Biochemist: How does a protein grip a surface crowded with charges that water already solvates well? This site on archaeal CutA, the divalent cation tolerance protein, mixes acidic and basic side chains with a few nonpolar ones, spread over helices, loops and a strand.

The target sequence is: MPADPDIYKIGVNIPAEFLEKLMDSVNDVMEPLYPNYDRTYMYWPVKGTWRPLPGANPYNGTVGKIEVADEMRIEFAVKKKDLEKVVRMIAEVHPYEEPAIDVIPMISWRSLTPSDAD

The starting binder, a nanobody, is: QVQLVESGGGLVQAGGSLRLSCAASGFTISGANVYWYRQAPGKEREWVAAIYGRFGDTRYADSVKGRFTISRDNAKNTVYLQMNSLKPEDTAVYYCNVIKPYIIGGPDNYWGQGTQVTVSA

Modelled complex:
Amino acid sequence: MPADPDIYKIGVNIPAEFLEKLMDSVNDVMEPLYPNYDRTYMYWPVKGTWRPLPGANPYNGTVGKIEVADEMRIEFAVKKKDLEKVVRMIAEVHPYEEPAIDVIPMISWRSLTPSDAD
Amino acid sequence: QVQLVESGGGLVQAGGSLRLSCAASGFTISGANVYWYRQAPGKEREWVAAIYGRFGDTRYADSVKGRFTISRDNAKNTVYLQMNSLKPEDTAVYYCNVIKPYIIGGPDNYWGQGTQVTVSA
């Protein structure tokens, strides 16, 4: 892992009715990664699944019964300088008390293909 | 049971001010996200402002930044929208929307009945 990566990949699952709010609110607090484009995300439908175990106090579902829910997965890149603001905003907008926000250090592909200054 | 009661709307001249209230019952408002939306006749509903439950941050639509302020009074379990420097284009029915946090199963999503704001030239 680089000791101090310049960009991070963010990923999170969210119910579809909150996706637009998330995209708009995140865009408000981050600098565009590429010039002349903002609001750049990738998202797709997913299924979430879980089974409450003995000792769980299931709000929705039954101990021992597999549950399935529809959600949207959204992924995008963010500069390190905006990382804290973006993660904070996701947690603000997200309807879950404990959203699963993935924060993954990245190596920019351009750093691996430096151009010759000649 | 969650109930939302909006109040504070009315008729005001351009440049004037109004304060809208959204009083909640059935939960503590400090833990929920609260949004203000507005809808003018023949137009789609548009987002105006938000106050978030987790960290207390606020957000505003570009059309109202610097003129509107959203706030929360935990003692009264109420969210306010202070609207200053009102313009005729602010004329709309204003709605309070509350999203309660949840663990699994989807969010509770509550809407108030709306309060009319009319700004005359």

Structural biologist: It has to replace the displaced water with suitable polar partners while covering the nonpolar patches. Every structure and outcome here is a computed prediction, and none comes from an experiment. Numbering runs sequentially along each chain, with no antibody scheme. Each variant is compared with the parent sequence, meaning the best design up to that point.

Biochemist: What does Ile104Tyr do in the binder's CDR3 loop?

Structural biologist: Predicted affinity is essentially unchanged, so isoleucine stays. Either side chain rests against the target's Trp50, and an aromatic ring apparently offers no advantage over a branched hydrocarbon there.

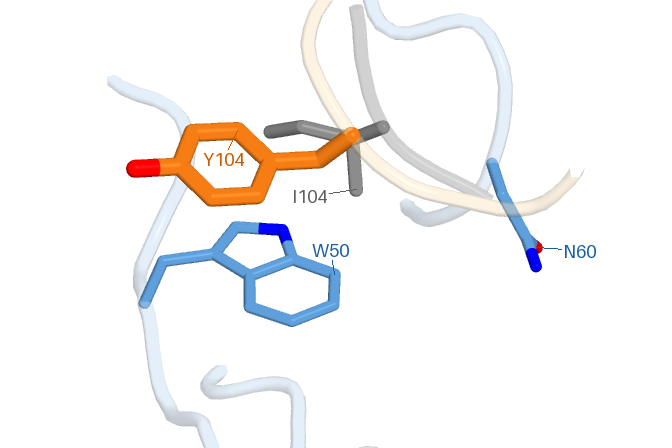
Ile104Tyr beside target Trp50 and Asn60, with the old side chain in gray, the new one in orange and target residues in blue. Each close-up shows one of several predicted models, with close polar atoms joined by dashes; the text follows the consensus of the predictions, so the two can differ.

Biochemist: And Tyr52Arg, in CDR2?

Structural biologist: That variant is predicted to bind worse. The tyrosine lies against Met89, Glu92 and Val93 on a target helix, whereas with arginine the binder cannot be placed reliably. A flexible, charged side chain is probably a poor replacement for a ring on that largely nonpolar patch.

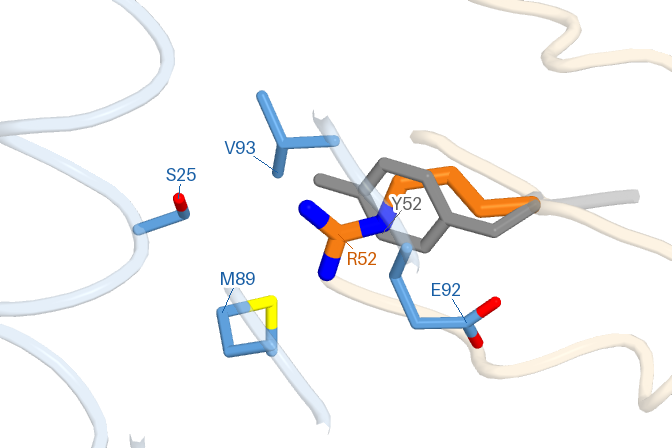
Tyr52Arg overlaid on the parent pose, with target Met89, Glu92 and Val93.

Biochemist: How does Asn33Asp fare in CDR1?

Structural biologist: It is disfavored by the calculation. The asparagine hydrogen-bonds to the backbone of target Glu92, and the variant yields no trustworthy complex. Aspartate has nearly the same shape, but it cannot donate a hydrogen bond and brings negative charge toward an acidic region. Either could explain the loss.

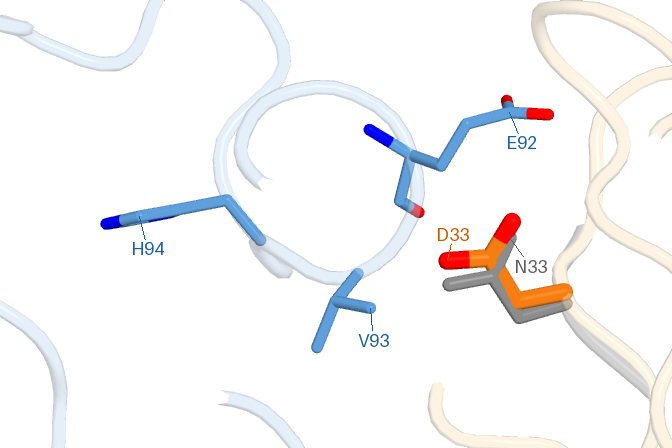
Asn33Asp superimposed on the parent pose, near target Glu92, Val93 and His94.

Biochemist: What about Arg54Val in CDR2?

Structural biologist: Predicted affinity decreases. The arginine touches target Ala91 and hydrogen-bonds to the target backbone at Ala91, Tyr96 and Glu97. The variant's placement is uncertain, but valine's short hydrocarbon side chain could make none of those bonds.

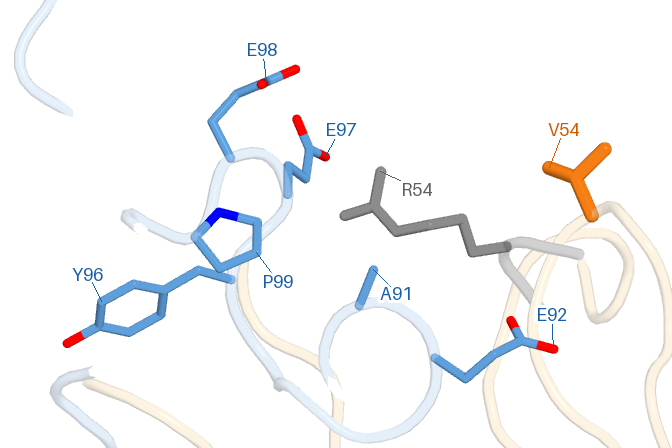
Arg54Val overlaid on the parent pose, with target Ala91, Tyr96 and Glu97.

Biochemist: Back at binder position 52, what happens with Tyr52Leu?

Structural biologist: It is a poorer predicted binder. No dependable arrangement emerges to show whether leucine keeps the ring's contacts with the target helix. I infer that being nonpolar is not enough, and that tyrosine's size or flat shape matters.

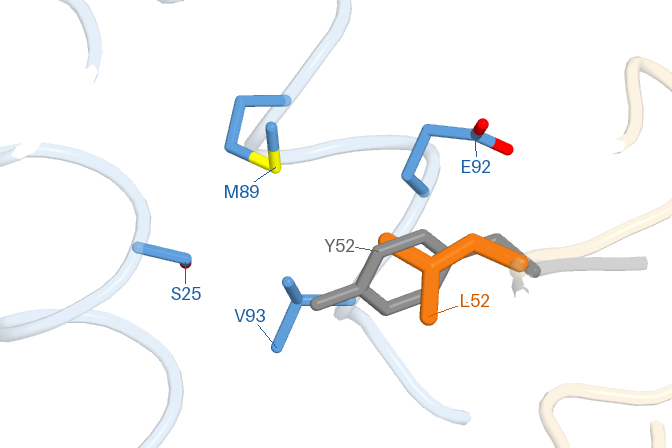
Tyr52Leu placed on the parent pose, beside target Met89, Glu92 and Val93.

Biochemist: And Phe55Val together with Asp57Met, both in CDR2?

Structural biologist: The pair is inferior by the score. In the parent sequence, Phe55 covers target Arg88, Ala91 and Glu92, Asp57 forms a salt bridge with that arginine, and both backbones hydrogen-bond to that glutamate. Methionine would remove the like-charge encounter between Asp57 and target Glu92, but also the salt bridge. With no reliable model of the variant, I cannot blame either substitution alone.

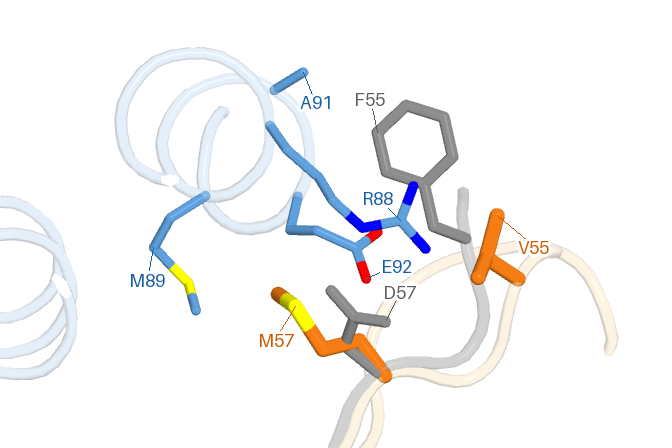
Phe55Val and Asp57Met overlaid on the parent pose, with target Arg88, Ala91 and Glu92.

Biochemist: What does Arg54Phe give?

Structural biologist: The calculation disfavors it. As with valine, the binding geometry is unresolved. Phenylalanine is much larger than valine, yet neither side chain can donate hydrogen bonds, which suggests that arginine's value lies in its bonds to the target backbone.

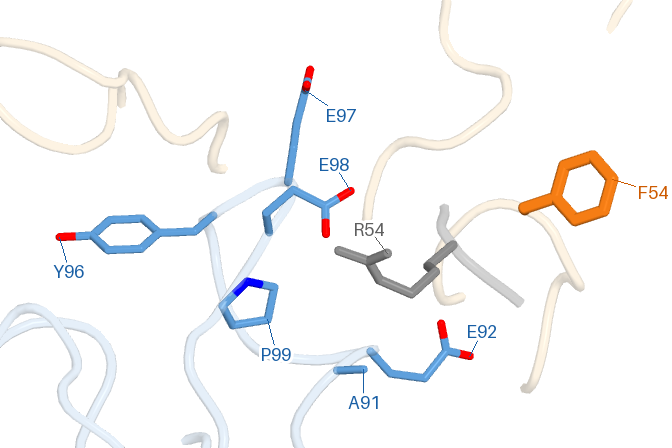
Arg54Phe superimposed on the parent pose, near target Ala91, Tyr96 and Glu97.

Biochemist: How about Ile103Met in CDR3?

Structural biologist: Predicted affinity increases, and this variant becomes the parent sequence. Isoleucine only grazes target Tyr96 and Glu97, while methionine settles against Glu98 in the same loop. Its longer, unbranched chain plausibly reaches surface that isoleucine cannot. Even a glutamate offers methylene groups for packing.

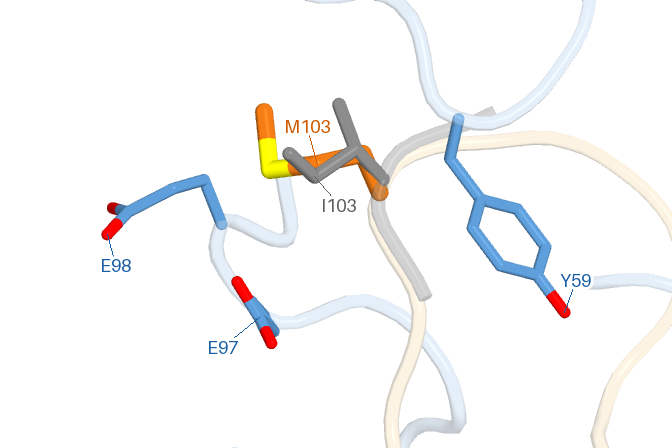
Ile103Met with target Tyr59, Glu97 and Glu98.

Biochemist: Staying in CDR3, what comes of Tyr102Lys with Pro107Gly?

Structural biologist: This variant is a better predicted binder, so both substitutions carry forward. Lys102 gives up tyrosine's packing against target Tyr59, Pro95 and Tyr96, but keeps the backbone-to-backbone hydrogen bonds with target Pro95 and Glu97. Gly107 merely brushes target Phe18, where proline sat snugly. Meanwhile, target Lys21 gains packing from binder Tyr37 and Ile99 and a hydrogen bond from binder Asn97. Glycine may let the loop resettle, and lysine may suit the acidic surroundings, but their contributions cannot be separated.

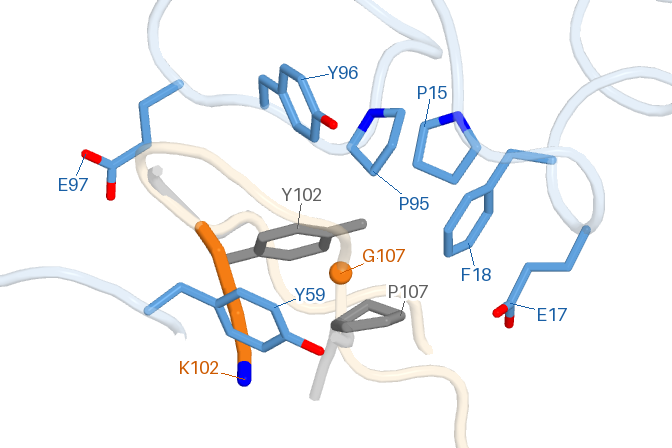
Tyr102Lys and Pro107Gly with target Phe18, Tyr59, Pro95, Tyr96 and Glu97.

Biochemist: What is the effect of Arg59Ser in CDR2?

Structural biologist: Predicted affinity decreases sharply. Arginine lies along target Ser25 and Met89 and forms a salt bridge with target Asp28, while serine makes no lasting contact and is presumably too short. Binder Tyr52 also loses its packing against target Met89, as do binder Tyr37 and Ile99 against target Lys21, so the arginine may steady the wider interface.

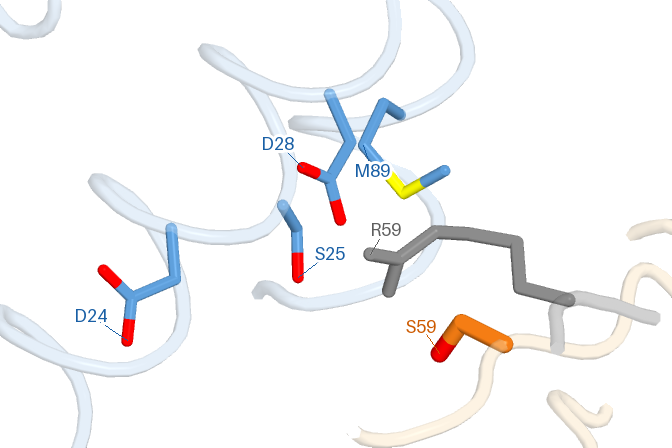
Arg59Ser with target Ser25, Asp28 and Met89.

Biochemist: And Asn97Ser plus Gly107Ser in CDR3?

Structural biologist: Together they are far inferior by the score. Ser97 lacks asparagine's hydrogen bond to target Lys21, and binder Tyr37 stops packing against that lysine. Ser107 does meet target Phe18, but binder Asn109 loses its own contact with that ring and its hydrogen bond to target Glu17. The network on this helix seems disturbed, by one substitution or both.

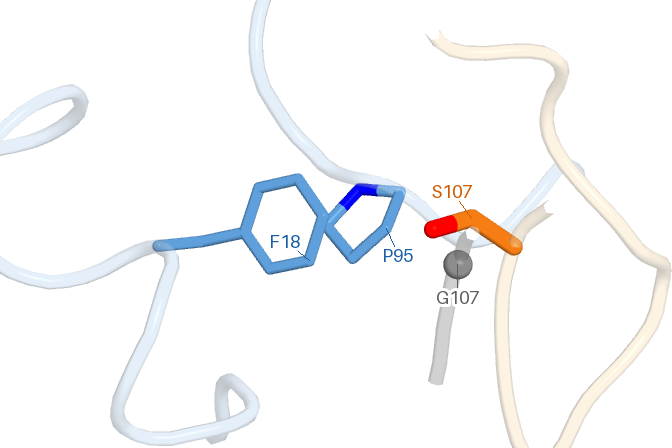
Gly107Ser with target Phe18 and Pro95.

Biochemist: How does Tyr52Lys compare with the parent sequence?

Structural biologist: It is predicted to bind much worse. The complex is too uncertain to read contacts from. As with arginine, the likely cost is trading a broad ring over target Met89 and Val93 for a mobile chain whose charged tip prefers water.

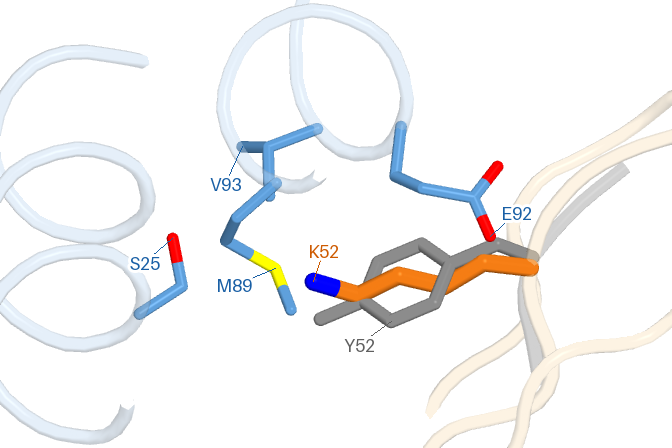
Tyr52Lys overlaid on the parent pose, with target Met89, Glu92 and Val93.

Biochemist: And Tyr52His?

Structural biologist: The calculation strongly disfavors it. Again there is no convincing docked arrangement. Histidine is aromatic, but its smaller, more polar ring apparently cannot stand in for tyrosine on that helix.

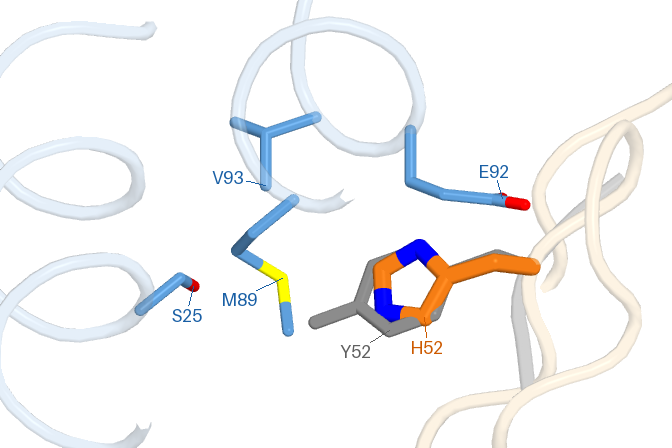
Tyr52His beside target Ser25, Met89, Glu92 and Val93.

Biochemist: What about Asn97Leu with Asn109Ile in CDR3?

Structural biologist: That makes a much poorer predicted binder. Leucine scarcely reaches target Lys21, to which Asn97 hydrogen-bonds. Isoleucine keeps Asn109's contact with target Phe18 but loses the bond to target Glu17, and binder Tyr37 again loses its packing against the lysine. These charged target residues seem to need polar partners, though neither substitution is tested alone.

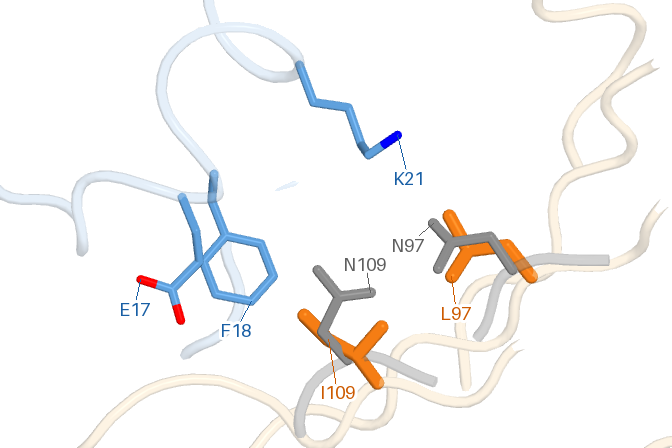
Asn109Ile and Asn97Leu with target Glu17, Phe18 and Lys21.

Biochemist: What happens with Pro101Lys, also in CDR3?

Structural biologist: It is favored by the calculation and joins the parent sequence. Proline only skims target Pro95 and Glu97. Lysine stretches along target Pro95, Tyr96 and Glu97 and hydrogen-bonds to the target backbone at Ala91, Glu92 and His94. Carbonyls at a helix's C-terminal end lack their usual partners, so an ammonium group probably suits this spot. Nearby, the backbones of binder Arg54 and Gly56 gain bonds to target Glu92, although Arg54 loses its bond to the backbone of target Tyr96.

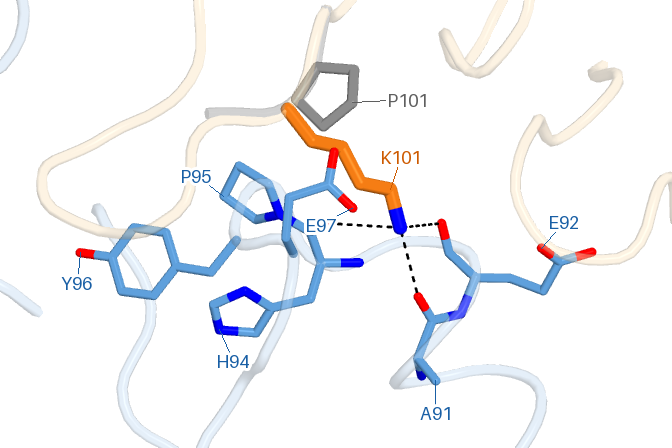
Pro101Lys with target Ala91, Glu92, His94, Pro95, Tyr96 and Glu97.

Biochemist: And Tyr52Lys combined with Arg54Gln?

Structural biologist: Predicted affinity decreases steeply. The variant has no well-defined position on the target. It removes the tyrosine ring and puts a shorter, neutral donor where arginine bonds to the backbone of target Ala91 and Glu97. Tyr52Lys alone is already strongly disfavored in an earlier parent, so this says little about glutamine.

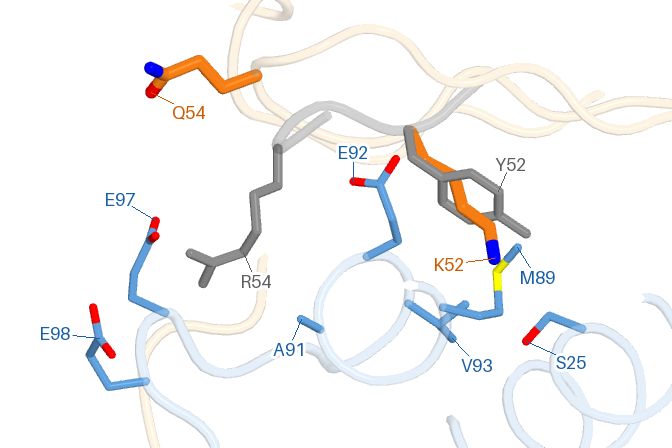
Arg54Gln and Tyr52Lys placed on the parent pose, with target Met89, Ala91, Glu92, Val93 and Glu97.

Biochemist: How does Tyr52Gly fare alongside Gly105Lys in CDR3?

Structural biologist: The variant is predicted to bind worse. Gly52 makes a backbone hydrogen bond to target Glu92, but the ring's packing is gone. Lys105 leans on target Trp50, which glycine hardly reaches. Elsewhere, binder Phe55, Arg59 and Asn109 gain contacts, while binder Tyr37 loses its hydrogen bond to target Lys21 and binder Asp57 its packing against target Glu92. The missing ring is a plausible cause, but the lysine's own effect is unknown.

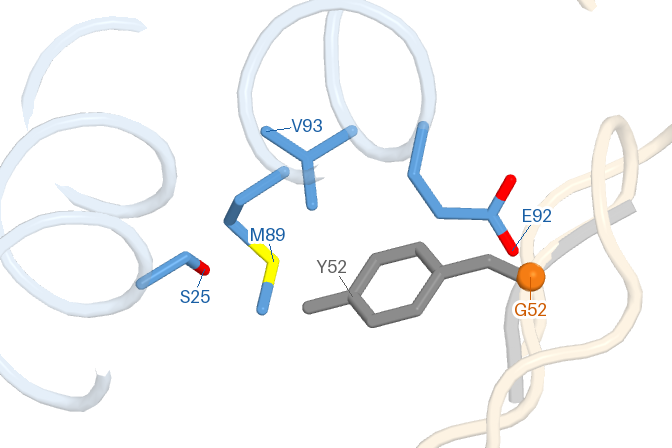
Tyr52Gly with target Ser25, Met89, Glu92 and Val93.

Biochemist: What of Tyr35Gly in CDR1 with Met103Phe in CDR3?

Structural biologist: That combination is inferior by the score. Glycine loses the tyrosine's contact with target Lys21, and phenylalanine keeps methionine's contact with target Glu98 but not with Glu97. Both reduce packing, so either could be responsible.

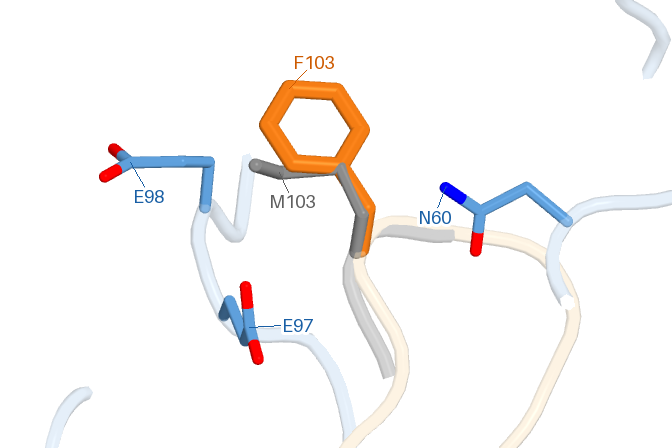
Met103Phe with target Asn60, Glu97 and Glu98.

Biochemist: And Tyr35Trp?

Structural biologist: It is a far poorer predicted binder. Tryptophan still touches target Lys21 and adds target Val93, and binder Ile99 picks up target Pro95. However, binder Arg54 loses its packing and hydrogen bond at target Ala91, along with its backbone bond to target Glu92. The larger ring may nudge CDR2 out of position, so that local gains cost more elsewhere.

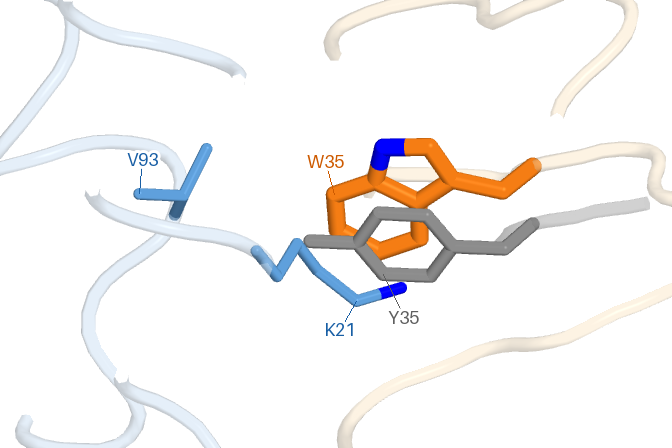
Tyr35Trp with target Lys21 and Val93.

Biochemist: Which design comes out best overall?

Structural biologist: The one carrying Pro101Lys, Tyr102Lys, Ile103Met and Pro107Gly, all in CDR3. It is far superior to the starting nanobody by the score, although confidence in its modelled interface is only moderate.

Its sequence is: QVQLVESGGGLVQAGGSLRLSCAASGFTISGANVYWYRQAPGKEREWVAAIYGRFGDTRYADSVKGRFTISRDNAKNTVYLQMNSLKPEDTAVYYCNVIKKKMIGGGDNYWGQGTQVTVSA

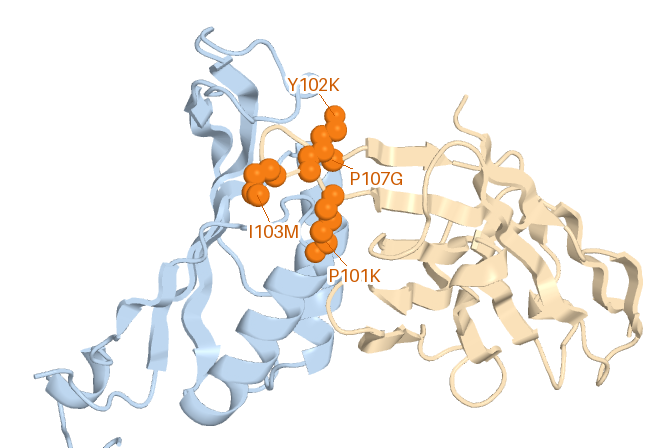
The whole final complex, with the target in pale blue, the binder in pale orange and side chains that differ from the start as orange spheres.

Biochemist: So what does this target want from a binder?

Structural biologist: The predictions favor hydrogen-bond donors aimed at the target backbone from Ala91 to Glu97, where a helix runs into a loop. The binder supplies them through Asn33, Arg54 and Lys101. Along that helix, they favor binder Tyr52 over target Met89 and Val93, with the long Arg59 reaching across to target Asp28. Binder Phe55 and Asp57, tested only together, are best kept beside target Arg88.

On the target loop, a flexible methionine at binder position 103 is preferred, while position 102 holds on through its backbone and position 104 accepts isoleucine or tyrosine against target Trp50. Around target Glu17 and Lys21, the favored design uses binder Tyr35, framework Tyr37, Asn97 and Asn109, with glycine at 107, though much of that evidence comes from paired substitutions or contacts alone.

The calculations argue against replacing binder Tyr52, putting an acid at 33 or a nonpolar side chain at 54, shortening 59 to serine, enlarging 35 to tryptophan, or making both 97 and 109 hydrophobic.